Biochemist: The binder covers a mostly helical surface of a DUF6455 domain-containing protein from Paracoccaceae, where acidic side chains lie among hydrophobic ones.

The target is: MMERFLRMFRLSRDLHEINALSDAELADMGVTRTEALQLVALPDEVPARVAEMARLFGLSMAELMADRRVWHEVLGRCNGCTDPGTCHRFMAREEPGASVDTATLTFCPNRATFDELAQGVRG

The starting minibinder, 74 residues long, is: SLRIFAKLIRKVIQIIPPSPERDEFFRQVREIAASDLSPEERSRRIREVRDQVNAYEVRNGFGLAFIPAAELAQ

The two are predicted to dock like this:
């Protein structure tokens, strides 16, 4: 409880500091304001979770990360997931190497995006 | 300013797949931020790590981890 409370305080400080920076200062850092705000709020475990889910759709990291804008959207959707408990339980499944019908992964907010990327819509 | 810059860089590095190269990027940012160098020099060194991350991304066929300044200016 105390640890979560401290993390919320640190996040609020970080958000305030980012909003005090100019667009030019953020550009010198190599990020947009929207990206900076999202990044400081992003738990460290989210990128790995997204990568694990994407692998089930047959995506390589190169395919998943090819479009910077799409990659940030995928990370953000996972972070905003309303049912992370189902995802965590699925990832703890007894046979992680077993075949998975990705159509059944309805709990994942990125399922449609992963399907589209796996079909090679980008080309 | 330096604190949030170092944090943002670490967050971007965190979204890269685990690799020895990613571990080295984390180490460099941590070492630079904790150094006795002036804030100006530390910022310059961290920007060099940022550029190395982008070069690593290109070598692996990933999209750029950081937006080049020219793209942000449109």
């Amino acid at each position: 409880m105390m640890e979560r409370f401290l993390r919320m305080f640190r996040l609020s400080r970080d958000l305030h500091e980012i909003n005090a920076l100019s667009d030019a200062e953020l550009a010198d850092m190599g990020v947009t304001r929207t990206e900076a705000l999202q990044l400081v709020a992003l738990p460290d475990e989210v990128p790995a979770r997204v990568a694990e889910m994407a692998r089930l759709f047959g995506l390589s990291m190169a395919e998943l990360m090819a479009d910077r804008r799409v990659w940030h959207e995928v990370l953000g959707r996972c972070n905003g997931c309303t049912d992370p408990g189902t995802c965590h339980r699925f990832m703890a499944r007894e046979e992680p190497g077993a075949s998975v019908d990705t159509a059944t992964l309805t709990f994942c907010p990125n399922r449609a995006t992963f399907d589209e990327l796996a079909q090679g819509v980008r080309g | 300013s330096l604190r949030i810059f170092a944090k943002l860089i670490r967050k971007v590095i965190q979204i890269i797949p685990p690799s020895p190269e990613r571990d080295e990027f984390f180490r460099q940012v941590r070492e630079i931020a904790a150094s006795d160098l002036s804030p100006e020099e530390r910022s310059r060194r961290i920007r060099e790590v940022r550029d190395q991350v982008n070069a690593y991304e290109v070598r692996n066929g990933f999209g750029l981890a950081f937006i080049p300044a020219a793209e942000l200016a449109q």

How does it sit?

Structural biologist: Its first helix runs along the target's D14, I18, L39 and D44, and a later loop lies against the target's G30, M65 and R68. Every structure and binding effect we discuss is computed, with no measurement behind it.

Biochemist: The first design has K7R and P17L. The binder's K7 forms a salt bridge with the target's D14, and its P17 rests on the target's M61. What happens?

Structural biologist: Predicted binding is far weaker, and no reliable pose emerges. Arginine keeps the charge but may fit differently, while losing proline may loosen the loop. Either could be responsible.

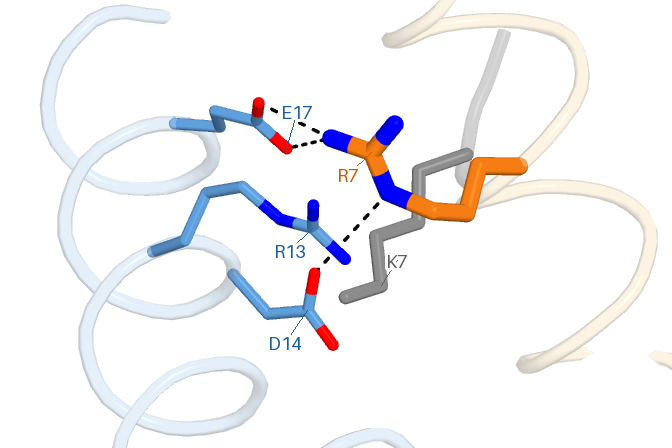
K7R beside the target's R13, D14 and E17, with the old side chain gray, the new one orange and target residues blue. The close-ups each come from a single predicted structure, whose polar contacts are dashed; the text counts only contacts that most of the models share.

Biochemist: What about L8N with K11F? The binder's L8 touches the target's A36, while its K11 lies on the target's L39, hydrogen-bonds to the L42 backbone and pairs with D44.

Structural biologist: Predicted affinity falls steeply, leaving no trustworthy complex. Asparagine puts a polar group on a hydrophobic patch, and phenylalanine cannot make lysine's polar bonds. Both look costly, but I can't separate them.

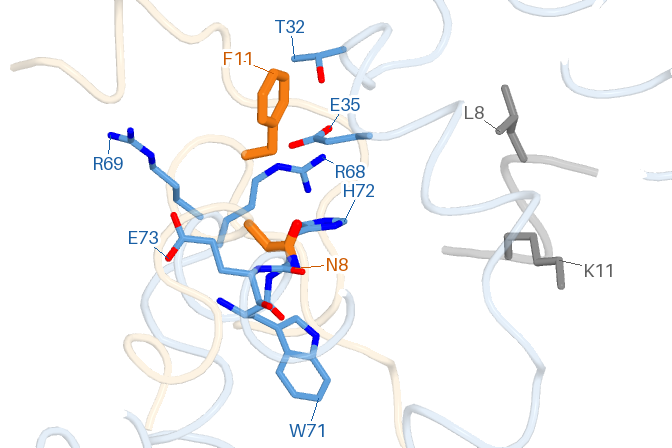
L8N and K11F laid onto the earlier pose, with target residues including T32, E35 and W71.

Biochemist: In the binder's loop, I67 makes a backbone hydrogen bond with the target's G30 and leans on its R68. How does I67T fare?

Structural biologist: Predicted binding is about the same, so we keep the starting design. Threonine retains the backbone bond, packs against G30 and hydrogen-bonds to R68. A polar contact apparently substitutes for the hydrophobic one.

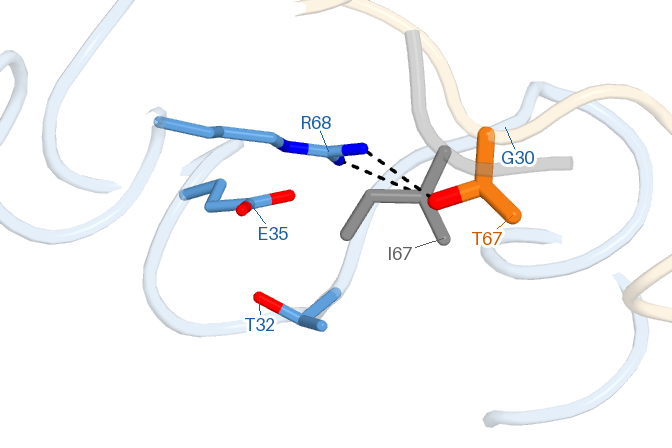
I67T with the target's G30, T32, E35 and R68.

Biochemist: The binder's I9 only grazes the target's M29. What does I9E do?

Structural biologist: It sharply lowers predicted affinity, and the binder has no dependable placement. So faint a contact doesn't explain that. Perhaps isoleucine supports the binder's own core, where a charge would be disruptive.

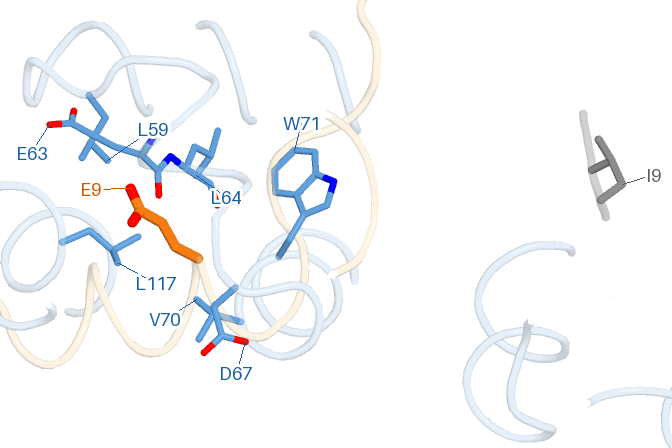
I9E laid onto the earlier pose, with target residues including L59, E63 and W71.

Biochemist: On the binder's third helix, R50 hydrogen-bonds to the backbone of the target's D28. And R50K?

Structural biologist: Predicted affinity holds steady. Lysine gives up that bond and lies against the target's M29, so another long, positive side chain seems to serve. We stay with arginine.

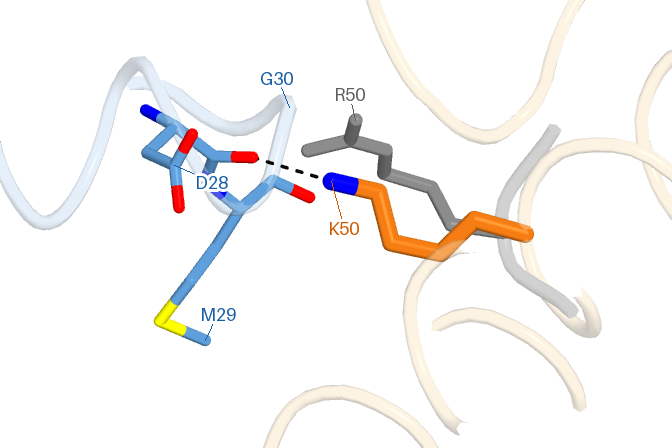
R50K near the target's D28, M29 and G30.

Biochemist: S1N changes the binder's first residue, which brushes the target's L21 and M29.

Structural biologist: There's no real change in predicted binding. Asparagine makes no lasting contact, suggesting that this chain end contributes little.

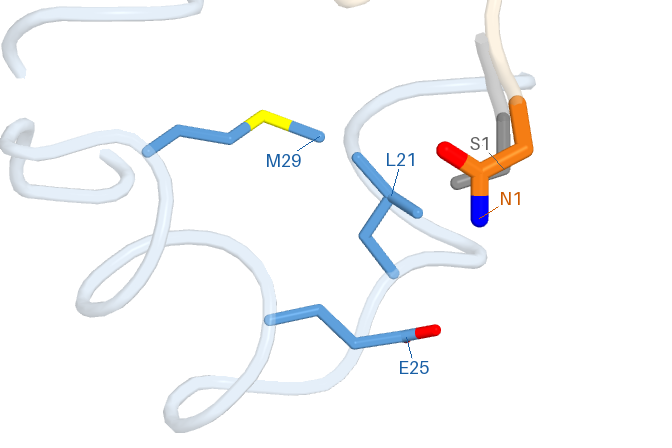
S1N with the target's L21, E25 and M29.

Biochemist: The binder's L64 uses its backbone to hydrogen-bond to the target's R68. What comes of L64N?

Structural biologist: Predicted affinity stays level. Asparagine keeps the same backbone bond, so the leucine side chain is probably dispensable.

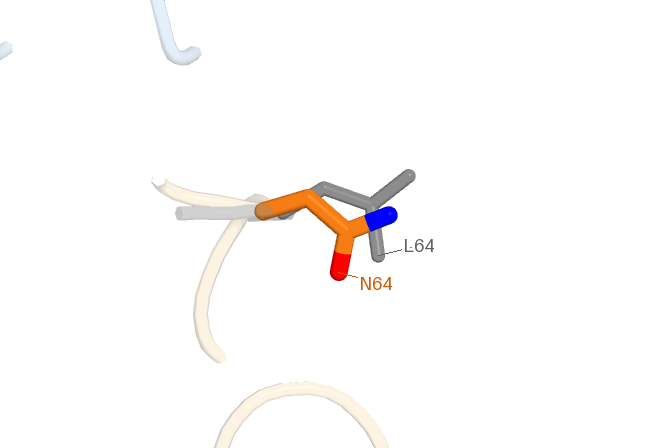
L64N, with no target residue near enough to draw.

Biochemist: In the same loop, the binder's F62 sits on the target's M61 and A62. What about F62I?

Structural biologist: Again, predicted binding barely moves. Isoleucine settles on the target's M65 instead, and the binder's L72 picks up the target's V31. This hydrophobic patch seems not to require a ring.

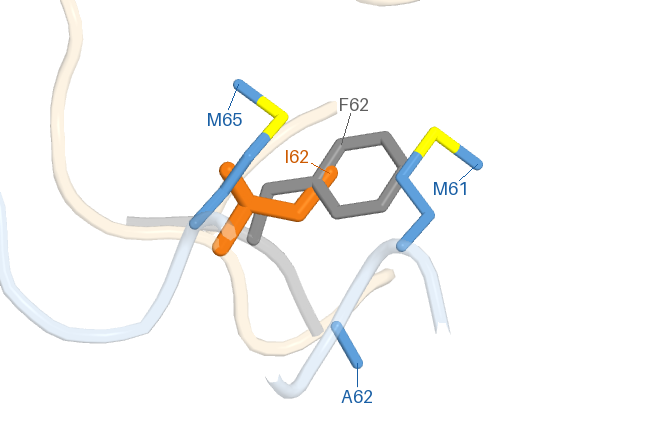
F62I with the target's M61, A62 and M65.

Biochemist: The binder's F5 packs against the target's M29. How does F5K compare?

Structural biologist: It's about even in predicted affinity. Lysine still lies on M29 and adds a salt bridge to the target's E25, which may offset losing the ring. Neighboring contacts shift a little, and the starting sequence remains the working design.

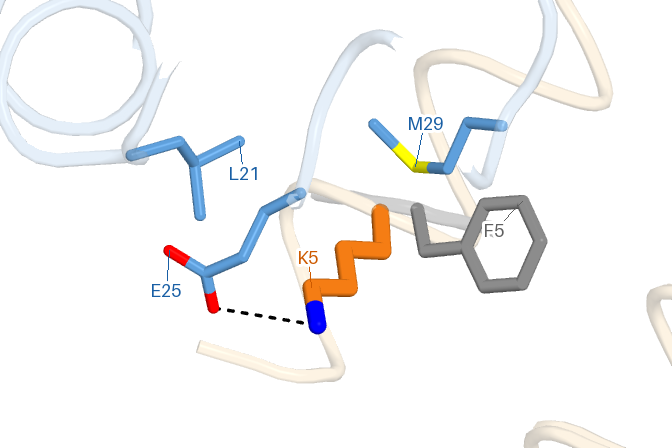
F5K with the target's L21, E25 and M29.

Biochemist: R50W replaces the binder arginine that bonds to the target's D28 backbone. What follows?

Structural biologist: Predicted binding is much weaker. Tryptophan bonds to the target's M29 backbone and touches M29 and V31, but the binder's I67 loses the target's G30 and R68, and its F62 leaves the target's M61. The bulky ring probably displaces that loop.

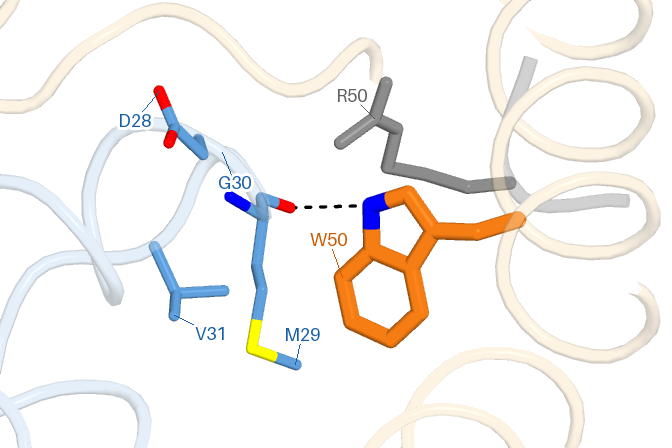
R50W with the target's D28, M29, G30 and V31.

Biochemist: And R50H with F62W? Beforehand, the binder's R50 reaches the target's D28 backbone, and its F62 covers the target's M61 and A62.

Structural biologist: Predicted affinity falls. Histidine packs on the target's M29 and bonds to its backbone, while tryptophan moves to the target's M65. Losing the positive charge at 50 may matter, though the larger ring at 62 could contribute.

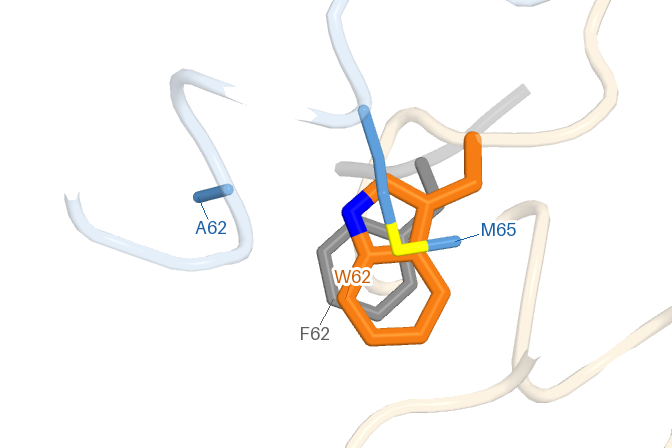
F62W near the target's A62 and M65, with the old binder laid onto the new pose.

Biochemist: Take E57D with L64G. The binder's E57 scarcely meets the target's M65, and its L64 has that backbone bond to the target's R68.

Structural biologist: Predicted binding is stronger, and this becomes the working design. Aspartate has no stable contact, and glycine only skims R68. Elsewhere, the binder's I4, K7 and Q14 gain packing on the target's L21, V40 and P47 respectively, while its P17 leaves the target's M61. Glycine may let the loop relax and the binder reseat, but neither mutation can be credited alone.

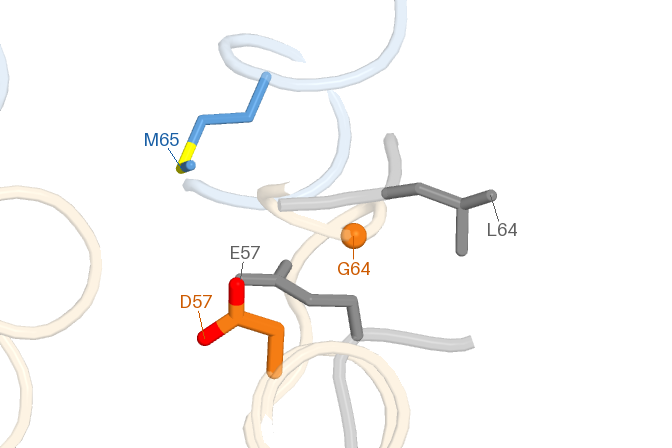
E57D and L64G with the target's M65.

Biochemist: In that design, the binder's S43 hydrogen-bonds to the target's D28, and its R47 packs against D28 and forms a salt bridge with it. What do S43D and R47H do?

Structural biologist: Predicted affinity drops, and the pose changes. Aspartate finds no steady partner, and histidine just brushes the target's D23. Together they remove a positive charge and add a negative one near D28, which plausibly disfavors the old arrangement.

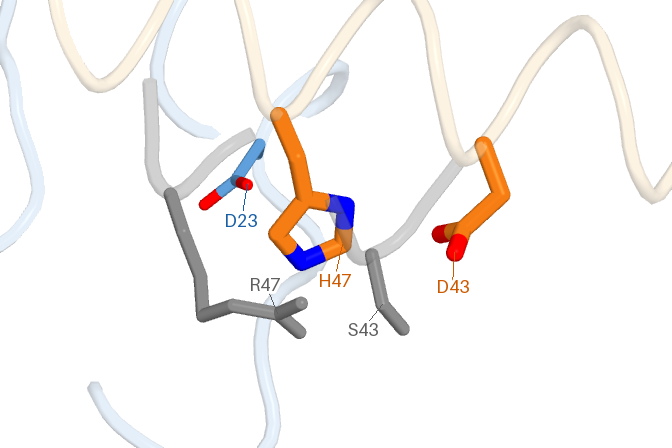
S43D and R47H with the target's D23, the old binder laid onto the new pose.

Biochemist: The binder's R50 now bonds to the backbone of the target's A27 and D28 and lies on M29 and G30. What about R50M?

Structural biologist: Predicted binding weakens greatly, with no convincing pose. Methionine is long and flexible, but it lacks the charged hydrogen-bond donor that arginine and lysine offer. Length alone appears insufficient.

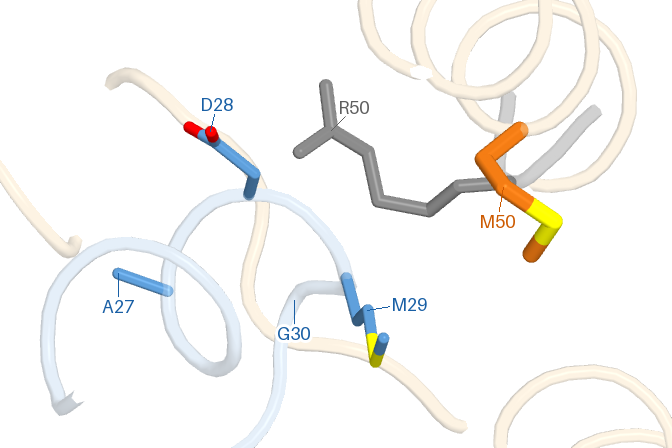
R50M with the target's A27, D28, M29 and G30.

Biochemist: R22, on the binder's second helix, has no consistent target contact. How does R22Q do?

Structural biologist: Predicted affinity rises, so we carry it forward. Glutamine makes no steady contact either, though the binder's I67 now touches the target's V31. The contacts don't really explain the gain, which may be indirect.

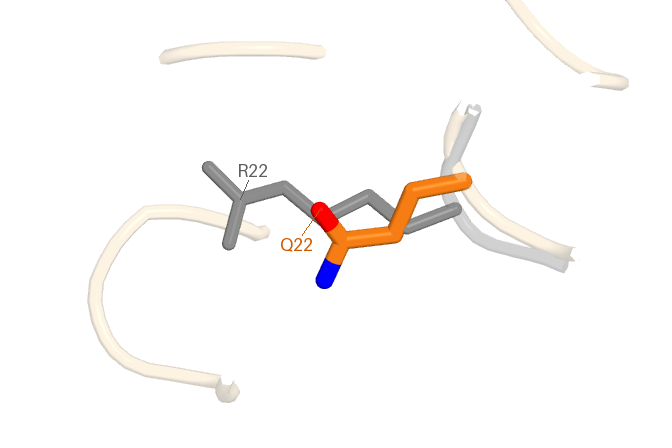
R22Q, with no target residue close enough to show.

Biochemist: Consider A65V with F66Y. The binder's A65 backbone bonds to the target's R68, and its F66 rests on the target's G30 and V31.

Structural biologist: The pair gives weaker predicted binding. Valine keeps the bond and adds packing on the target's M65, but tyrosine hardly reaches G30 and V31, and the binder's I67 loses V31. Extra bulk from either mutation may lift the loop.

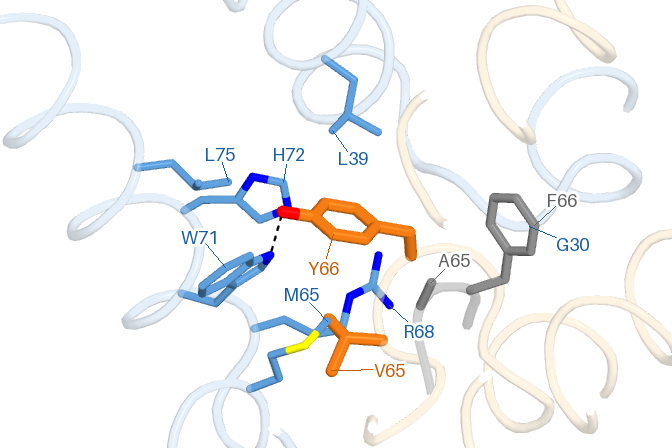
A65V and F66Y with target residues including G30, M65, R68 and W71.

Biochemist: What of F5L with R50A? The binder's F5 lies on the target's M29, and its R50 spans the target's A27 through G30.

Structural biologist: Predicted affinity plunges, and no credible pose remains. I suspect R50A, since alanine has neither reach nor charge and position 5 tolerates even lysine, but this design doesn't isolate it.

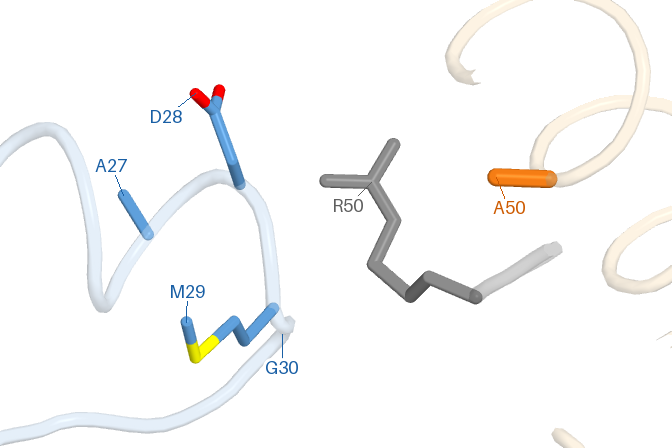
R50A laid onto the earlier pose, near the target's A27, D28, M29 and G30.

Biochemist: The binder's D57 makes only glancing contact with the target's M65. And D57L?

Structural biologist: Predicted binding strengthens, and we keep the mutation. Leucine has no persistent target contact, but the binder's A65 gains the target's W71, and its K11 shifts from the target's L39 to V40. Leucine favors helices more than aspartate does, so it may steady the third helix.

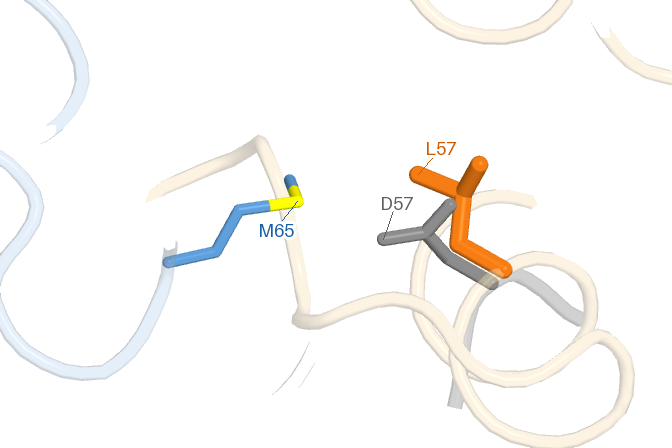
D57L with the target's M65.

Biochemist: Which design is best overall?

Structural biologist: That one, carrying R22Q, E57L and L64G relative to the start. Its predicted binding is far stronger, and its interface is modelled with confidence.

Its sequence is: SLRIFAKLIRKVIQIIPPSPEQDEFFRQVREIAASDLSPEERSRRIREVRDQVNAYLVRNGFGGAFIPAAELAQ

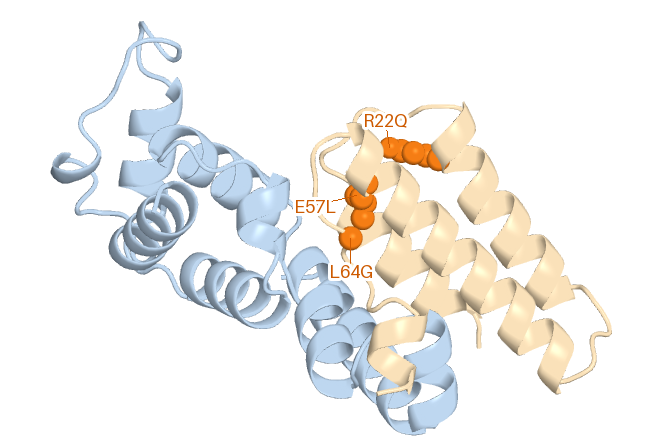
The final complex, with the target pale blue, the binder pale orange and side chains that differ from the start as orange spheres.

Biochemist: So what does this target want from a binder?

Structural biologist: The predictions favor a first helix with positive side chains at 3, 7 and 11, facing the target's D14, E17 and D44. Between them, hydrophobic residues at binder positions 4 and 8 cover the target's I18, L21, A36 and L39. On the third helix, they favor the binder's S43 and R47 against the target's D28, and a long, positive side chain at 50 beside the target's A27 through G30.

The binder's loop should lie close, with backbone bonds to the target's G30 and R68, a hydrophobic residue at 62 and phenylalanine at 66, though several of these preferences rest on paired mutations. Binder positions 1, 5 and 67 allow some variety, and the favored Q22, L57 and G64 probably help indirectly, if each helps at all. The predictions argue against glutamate at binder position 9, uncharged replacements at 50, enlarging 65 and 66 together, and negative charge facing the target's D28.